# Designing a minibinder for a Paenibacillus DUF4878 domain-containing protein

The target is a DUF4878 domain-containing protein from Paenibacillus.

Target sequence: MVYLDHSQLAGDELELVKIANLAAEHQNDGDEQAYFSLFDSKRDPNMKMASYKITKMLLESVSVKSETSALIVALVTTVENGENTRLYSFIKENGKWKITDID

Starting binder sequence: QITAREFNRLIIVAEARAAMGEGFTDEVRRQFKSLRALARESGDYDGVFEIARDFAAEQGVELSLADL

Structure prediction before any mutation:
Amino acid sequence: MVYLDHSQLAGDELELVKIANLAAEHQNDGDEQAYFSLFDSKRDPNMKMASYKITKMLLESVSVKSETSALIVALVTTVENGENTRLYSFIKENGKWKITDID
Amino acid sequence: QITAREFNRLIIVAEARAAMGEGFTDEVRRQFKSLRALARESGDYDGVFEIARDFAAEQGVELSLADL
């Protein structure tokens, strides 16, 4: 497994990338409770965690739009589907970054 | 001809650019998701790309095959 490199990041960008890495780790571990703990309080309760195993993630961009809104674009490789471009959307909820959606 | 993987990348990039702009709403996000679903259901990625390009332009985003 190759996670997003955050060695040159600080502040909000570092925190956001760490959350995306944790989401991948929890998905690979099959830990739904830990995975969904990273999501905001208004997430769709019917949302499902994918069962695909992630093998590699490459950071394409991390963008902090405002004090409360941010995005990550990553290239995510899975065993079953190869490399695909994914969009992580974030809000800041009660002072903490949370995932709103992974597209 | 545009592949499924190429189409998905183009739409995700367009959504990300739109999301950095003003006026991005949950409805706009759902429309980007619907375009991906439409392409998958129809199998017509080139045709749906034209629809997606028009929609992205409404959001202030220029879609181009150069974004691949």
């Amino acid at each position: 497994m190759v996670y997003l490199d955050h060695s040159q990041l600080a502040g909000d960008e570092l925190e956001l990338v760490k959350i995306a890495n944790l989401a991948a780790e929890h998905q690979n571990d099959g830990d739904e409770q830990a995975y969904f703990s990273l999501f905001d309080s208004k997430r769709d309760p019917n949302m499902k965690m994918a069962s695909y195993k992630i093998t590699k993630m490459l950071l394409e961009s991390v963008s902090v739009k405002s004090e409360t809104s941010a995005l990550i674009v990553a290239l995510v490789t899975t065993v079953e589907n190869g490399e695909n471009t994914r969009l992580y959307s974030f809000i800041k909820e009660n002072g903490k970054w949370k995932i709103t959606d992974i597209d | 001809q545009i592949t499924a993987r190429e189409f998905n990348r183009l739409i995700i990039v367009a959504e990300a650019r739109a999301a950095m702009g003003e006026g991005f709403t949950d409805e706009v996000r759902r429309q980007f998701k619907s375009l991906r679903a439409l392409a998958r259901e129809s199998g017509d990625y080139d045709g749906v790309f034209e629809i997606a390009r028009d929609f992205a332009a409404e959001q202030g985003v220029e879609l181009s095959l150069a974004d691949l």

Every structure and binding effect described here is computed, and none has been measured.

## Charged residues on the two helices

Problem: The binder's R5, in helix 1, hydrogen-bonds to the backbone of target E83, while its R29, in helix 2, grazes target D101. What follows from R to H at position 5 together with R to Y at position 29?

Solution: Predicted affinity falls sharply, and the starting sequence remains the working design. The variant cannot be placed reliably on the target, so contacts offer no explanation and neither mutation can be singled out.

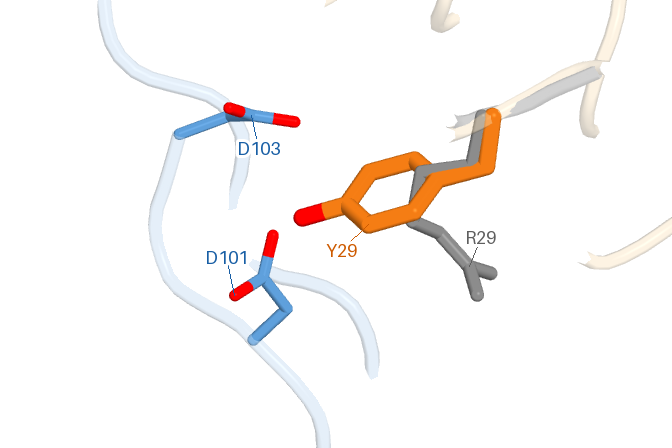
R to Y at position 29, laid onto the earlier pose near target D101 and D103, with the old side chain gray, the new one orange and target residues blue. Here and below, any dashes link polar atoms that lie close in one sampled model; the text follows the consensus of the predictions, so the two can differ.

Problem: Binder E15 rests on target L87, close to the like charge of target D103. What does E to R at position 15 do?

Solution: The predicted effect is positive, and this variant becomes the working design. R15 lies against target L87 and D103 and forms salt bridges with D101 and D103, although binder I12 loses contact with target R86. Turning repulsion into attraction probably accounts for the gain.

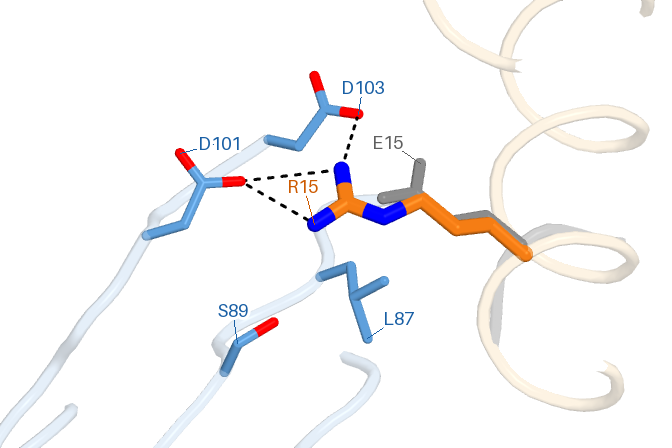
E to R at position 15, with target L87, S89, D101 and D103.

## The nonpolar face of helix 1

Problem: Binder M20 nestles against target S63, K65 and L71. How does M to E at position 20 fare?

Solution: The variant is expected to be a much weaker binder. E20 touches target K65 and makes a salt bridge with it, but leaves S63 and L71, and binder G21 loses its backbone hydrogen bond to K65. The new charge pair apparently cannot replace methionine's packing.

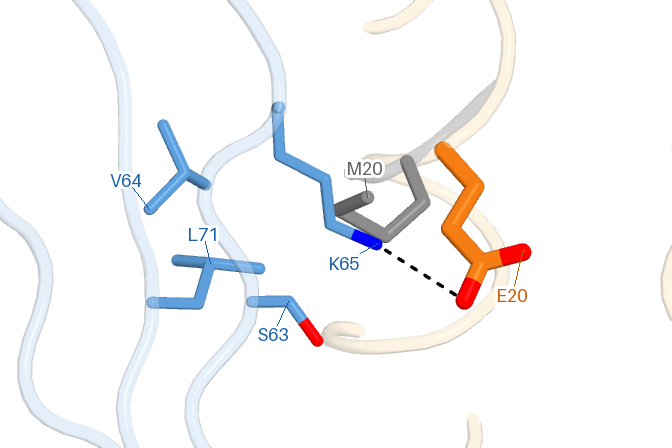
M to E at position 20, with target S63, K65 and L71.

Problem: With M20 still against target S63, K65 and L71, what about a small, uncharged residue, M to S at position 20?

Solution: Predicted affinity falls. S20 only brushes target K65, and the backbone hydrogen bonds from binder A19 and G21 to K65 disappear. Methionine may both cover this patch and hold the end of the helix in position.

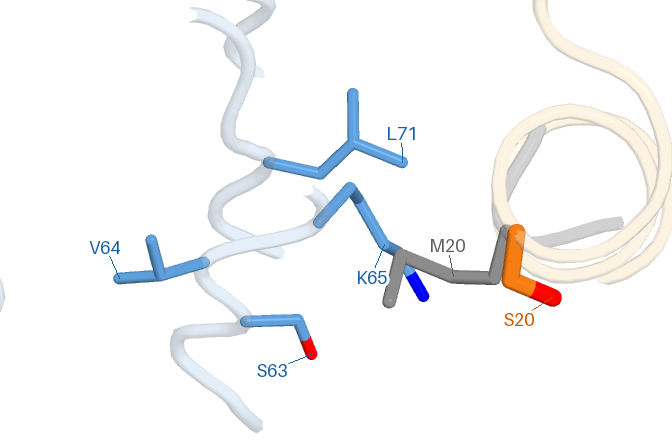
M to S at position 20, with target S63, K65 and L71.

Problem: Binder I12 sits against target T85, L87 and D103. What is the effect of I to V at position 12?

Solution: The predicted effect is strongly negative. V12 still meets target T85 and L87 but no longer reaches D103. Valine is just one carbon smaller, which suggests that this site depends on a close fit.

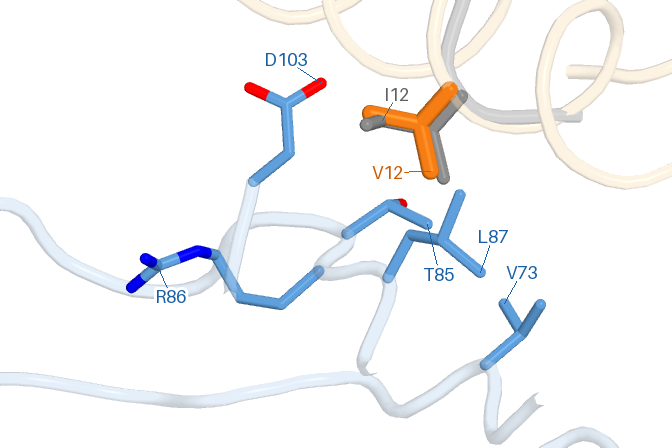
I to V at position 12, with target T85, L87 and D103.

## Along helix 1 and its edges

Problem: In the working design, binder R5 hydrogen-bonds to the backbone of target N81 and E83. What happens with R to P at position 5?

Solution: Predicted affinity is essentially unchanged, and the mutation is not kept. P5 gives up those bonds and makes only glancing contact with target N84. They probably contribute little, and proline is often tolerated near the start of a helix.

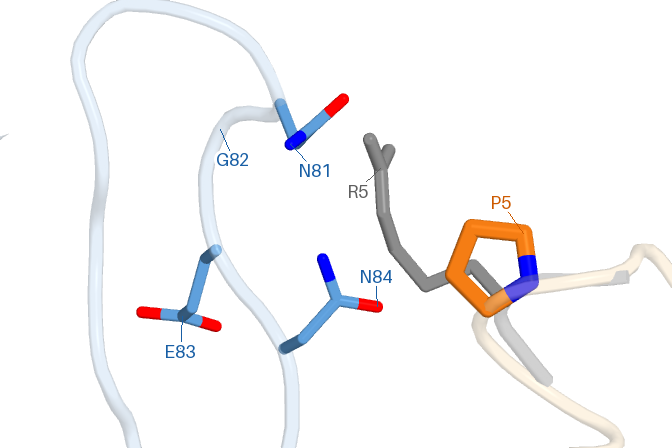
R to P at position 5, with target N81, E83 and N84.

Problem: Binder A19 touches target L71 and hydrogen-bonds through its backbone to target K65. Does A to S at position 19 change the prediction?

Solution: A weaker binder is expected. S19 keeps the backbone bond but loses the contact with target L71. A polar hydroxyl is likely a poorer neighbor for leucine than alanine's methyl group.

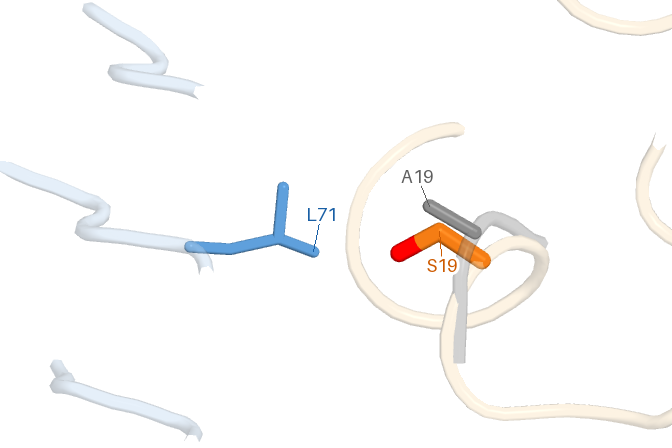
A to S at position 19, with target L71.

Problem: Binder R5 bonds to the backbone of target N81 and E83, whereas binder V13 has no lasting target contact. How does R to V at position 5 perform alongside V to I at position 13?

Solution: Predicted affinity rises, and both mutations enter the working design. V5 skims target E83 and N84, and I13 makes no lasting contact either. The contacts do not explain the gain, which cannot be assigned to either mutation.

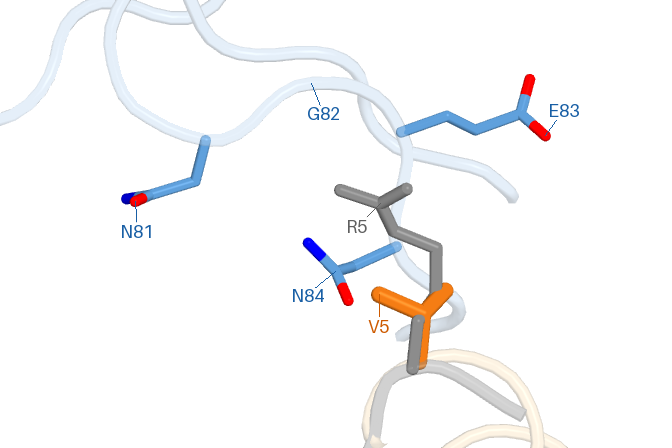
R to V at position 5, with target N81, E83 and N84.

Problem: Binder A16 lies in light contact with target L71, V73 and L87. What comes of A to T at position 16?

Solution: Predicted affinity drops steeply, and no dependable binding arrangement emerges. Threonine's branched, partly polar side chain may crowd this nonpolar spot, though there are no modelled contacts to confirm that.

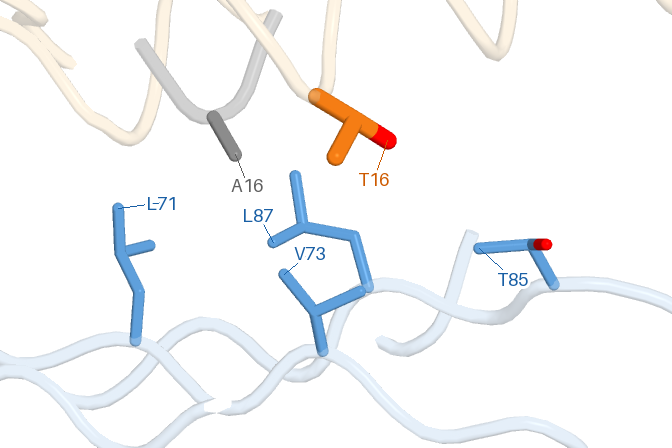
A to T at position 16, with target L71, V73 and L87.

Problem: Binder M20 again starts against target S63, K65 and L71. Where does M to D at position 20 lead?

Solution: The predicted effect is large and negative. D20 touches target K65 and forms a salt bridge with it, but binder A19 leaves target L71, and both A19 and G21 lose their backbone bonds to K65. Both acids fare worse than serine, suggesting that negative charge adds a cost beyond the lost packing.

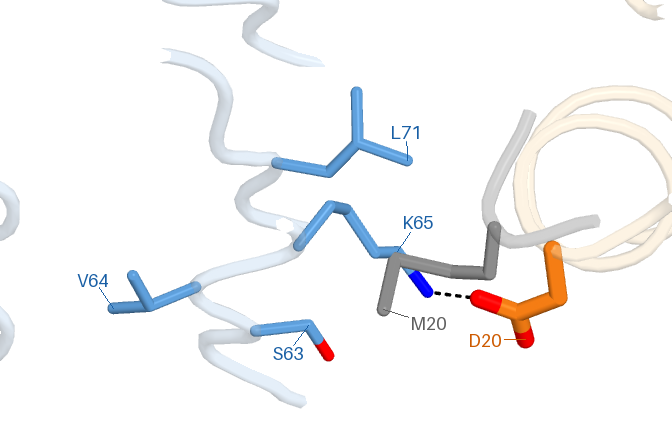
M to D at position 20, with target S63, K65 and L71.

Problem: Binder A19 contacts target L71 and K65, and binder R36, in helix 2, forms a salt bridge with target D103. What results from A to I at position 19 plus R to Q at position 36?

Solution: The variant is expected to bind more weakly. I19 preserves alanine's contacts, while Q36 scarcely reaches target D103. The missing salt bridge is a plausible cause, but isoleucine's extra bulk could also contribute.

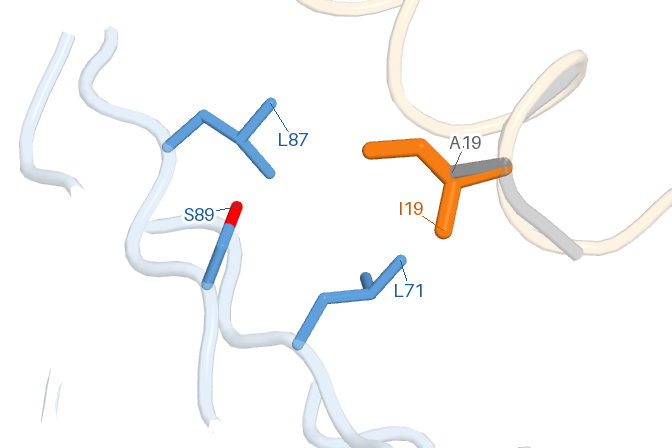
A to I at position 19, with target L71, L87 and S89.

## Around target T85

Problem: Binder R9 forms a salt bridge with target E60, and both leans on and hydrogen-bonds to target T85. What does R to I at position 9 bring?

Solution: Predicted affinity falls a long way, and the binder's placement becomes uncertain. Isoleucine can supply neither the charge pair nor the side-chain hydrogen bond, so these probably help anchor helix 1.

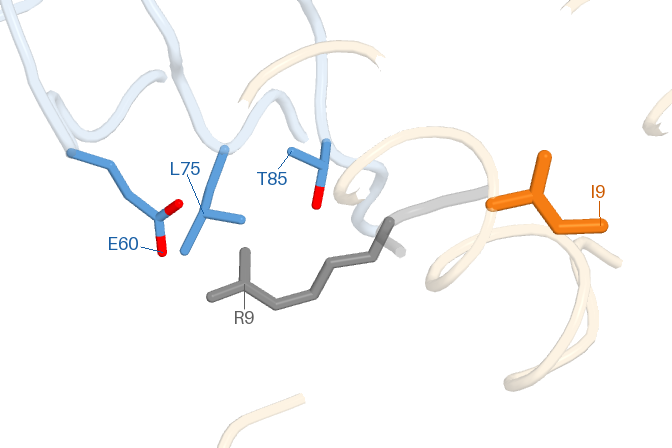
R to I at position 9, laid onto the earlier pose near target E60, L75 and T85.

Problem: Binder N8 hydrogen-bonds to the backbone of target T85, next to R9 and its links to target E60 and T85. How do N to Y at position 8 and R to Q at position 9 fare together?

Solution: A far weaker binder is expected, with no trustworthy model of the complex. Glutamine lacks the charge to pair with target E60, and tyrosine is much bulkier than asparagine. This variant alone cannot separate their effects.

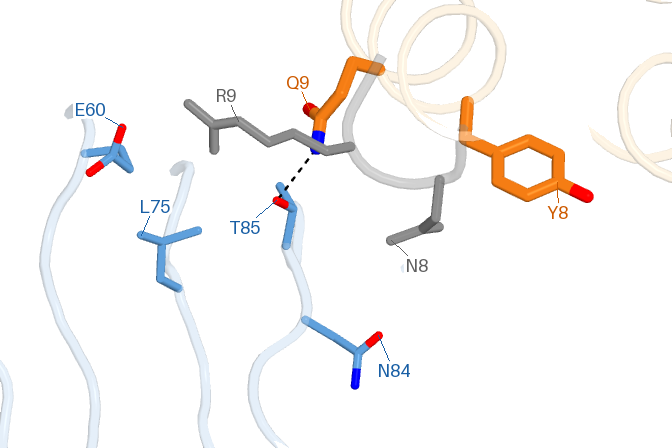
N to Y at position 8 and R to Q at position 9, with target E60, N84 and T85.

Problem: Binder N8 bonds to the backbone of target T85, and binder I12 contacts target T85, L87 and D103. What about N to D at position 8 with I to Q at position 12?

Solution: The predicted effect is heavily negative. The binder shifts, and D8 has no persistent contact. Q12 touches target N84 and T85, hydrogen-bonding to N84 and the T85 backbone. Binder R15 gains bonds to the backbone of target T85 and D103, and binder M20 meets target E60, but binder R9 loses its hold on E60 and T85. The new contacts seem a poor exchange for the original fit.

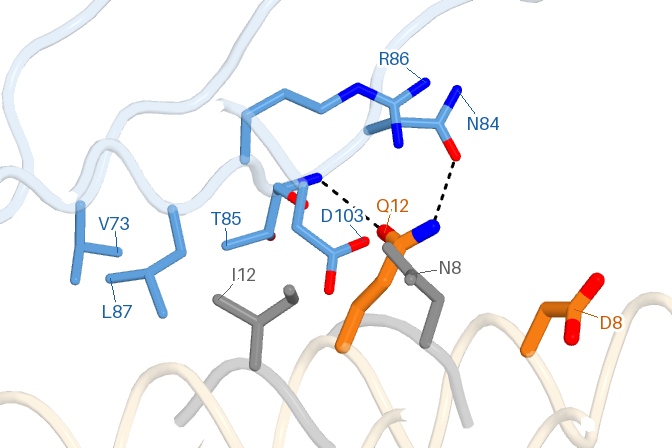
N to D at position 8 and I to Q at position 12, with target N84, T85, L87 and D103.

Problem: Given binder N8's hydrogen bond to the backbone of target T85, what does N to Y at position 8 do by itself?

Solution: Predicted affinity plunges, and the model settles on no reliable placement. Tyrosine is thus enough for a large loss without any change at position 9. Its ring probably cannot reproduce asparagine's short-range bond.

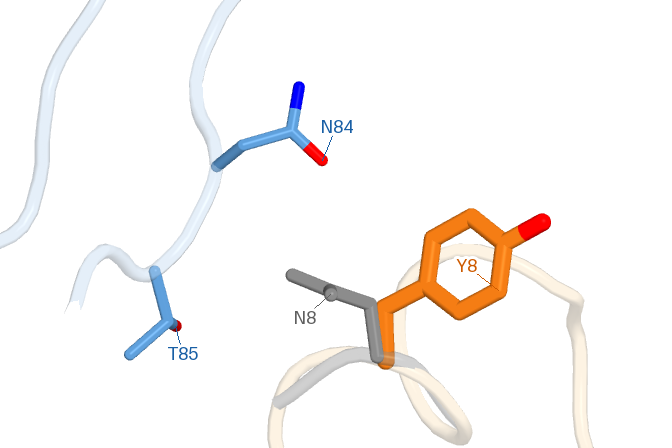
N to Y at position 8, laid onto the earlier pose near target N84 and T85.

## Near target L87, D101 and D103

Problem: Binder V28 and R29, in helix 2, make no sustained target contact in the working design. What follows from V to T at position 28 and R to K at position 29?

Solution: This variant is expected to be a stronger binder and becomes the working design. T28 has no regular contact, K29 lightly touches target D101, and binder R15 gains a hydrogen bond to target S89. The benefit may be indirect, through better seating of R15, and neither mutation can be credited alone.

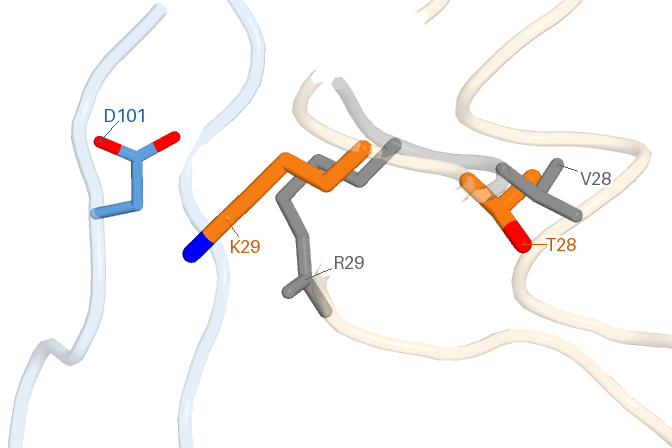
V to T at position 28 and R to K at position 29, with target D101.

Problem: Binder N8 bonds to the target T85 backbone. Binder R15 lies against target L87 and D103, hydrogen-bonds to S89 and forms salt bridges with D101 and D103. What is the effect of N to A at position 8 with R to Q at position 15?

Solution: Predicted affinity falls substantially. A8 has no stable contact, Q15 retains only target L87, and binder A16 loses touch with L87. Binder K29 now packs against target D101 and forms a salt bridge with it, apparently too little to offset the bonds lost at the two mutated positions.

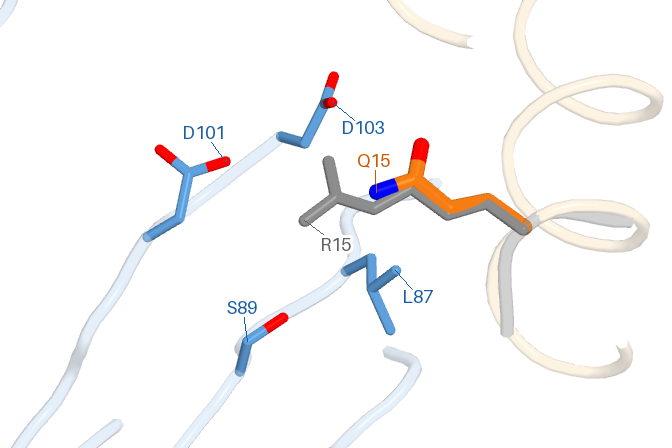
R to Q at position 15, with target L87, S89, D101 and D103.

Problem: Binder R9 engages target E60 and T85, and binder I12 meets target T85, L87 and D103. How do R to K at position 9 and I to L at position 12 perform?

Solution: The predicted effect is severely negative, and the complex cannot be modelled with confidence. Charge and nonpolar character are preserved, so shape or hydrogen-bond geometry likely matters at one or both positions.

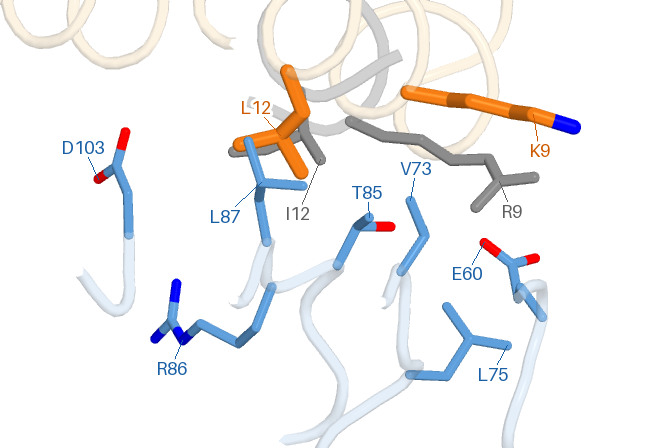
R to K at position 9 and I to L at position 12, with target E60, T85, L87 and D103.

Problem: Binder I12 touches target T85, L87 and D103, and binder A16 rests against L87. What happens with I to M at position 12 and A to L at position 16?

Solution: The variant is expected to be a much weaker binder, and its position on the target is unresolved. Longer side chains may overfill the space around target L87, though either mutation could be responsible.

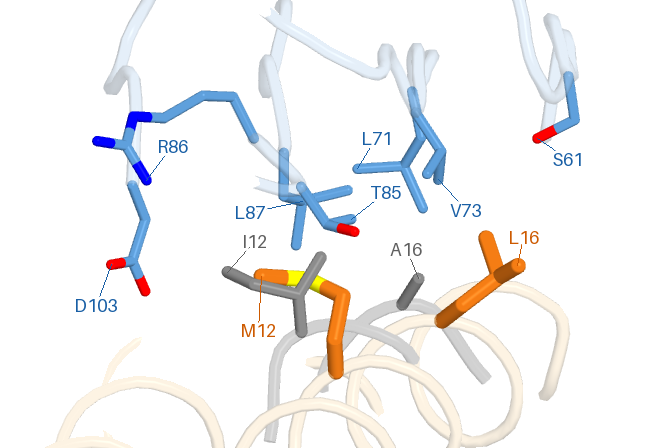
I to M at position 12 and A to L at position 16, with target L71, V73, T85 and L87.

## What this target wants from a binder

The best design carries R to V at position 5, V to I at position 13, E to R at position 15, V to T at position 28 and R to K at position 29. Its interface is modelled with confidence, and its predicted affinity is far above that of the start.

Final binder sequence: QITAVEFNRLIIIARARAAMGEGFTDETKRQFKSLRALARESGDYDGVFEIARDFAAEQGVELSLADL

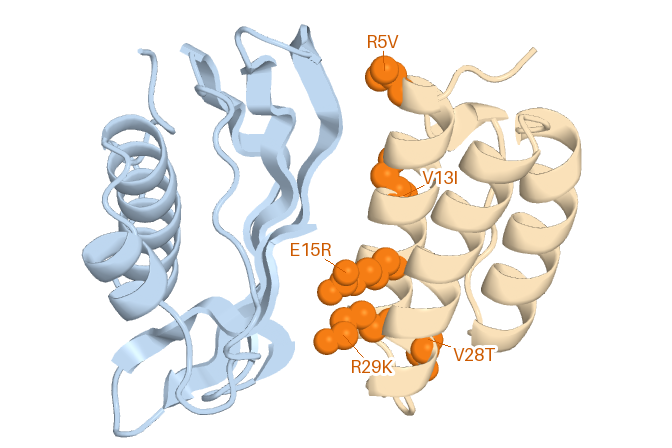
The whole final complex, with the target pale blue, the binder pale orange and side chains that differ from the start as orange spheres.

The predictions favor a closely fitted helix 1 lying across the target's strands. Its nonpolar face works best with isoleucine at position 12 against target T85 and L87, small alanines at positions 16 and 19 against L87 and L71, and methionine at position 20 over S63, K65 and L71. The backbone of binder A19 and G21 bonds to target K65.

Around that face, the predictions favor asparagine at position 8 for the target T85 backbone, arginine at position 9 for target E60 and T85, and arginine at position 15 for target S89, D101 and D103. Binder K33 and R36 add salt bridges to the same aspartates, although neither is tested alone. Position 5 is more forgiving.

The predictions argue against acids at positions 15 and 20, a bulky ring at position 8, a nonpolar replacement at position 9, a smaller residue at position 12, and hydroxyl-bearing residues at positions 16, 19 and 20. They also disfavor trading close nonpolar packing for a new salt bridge.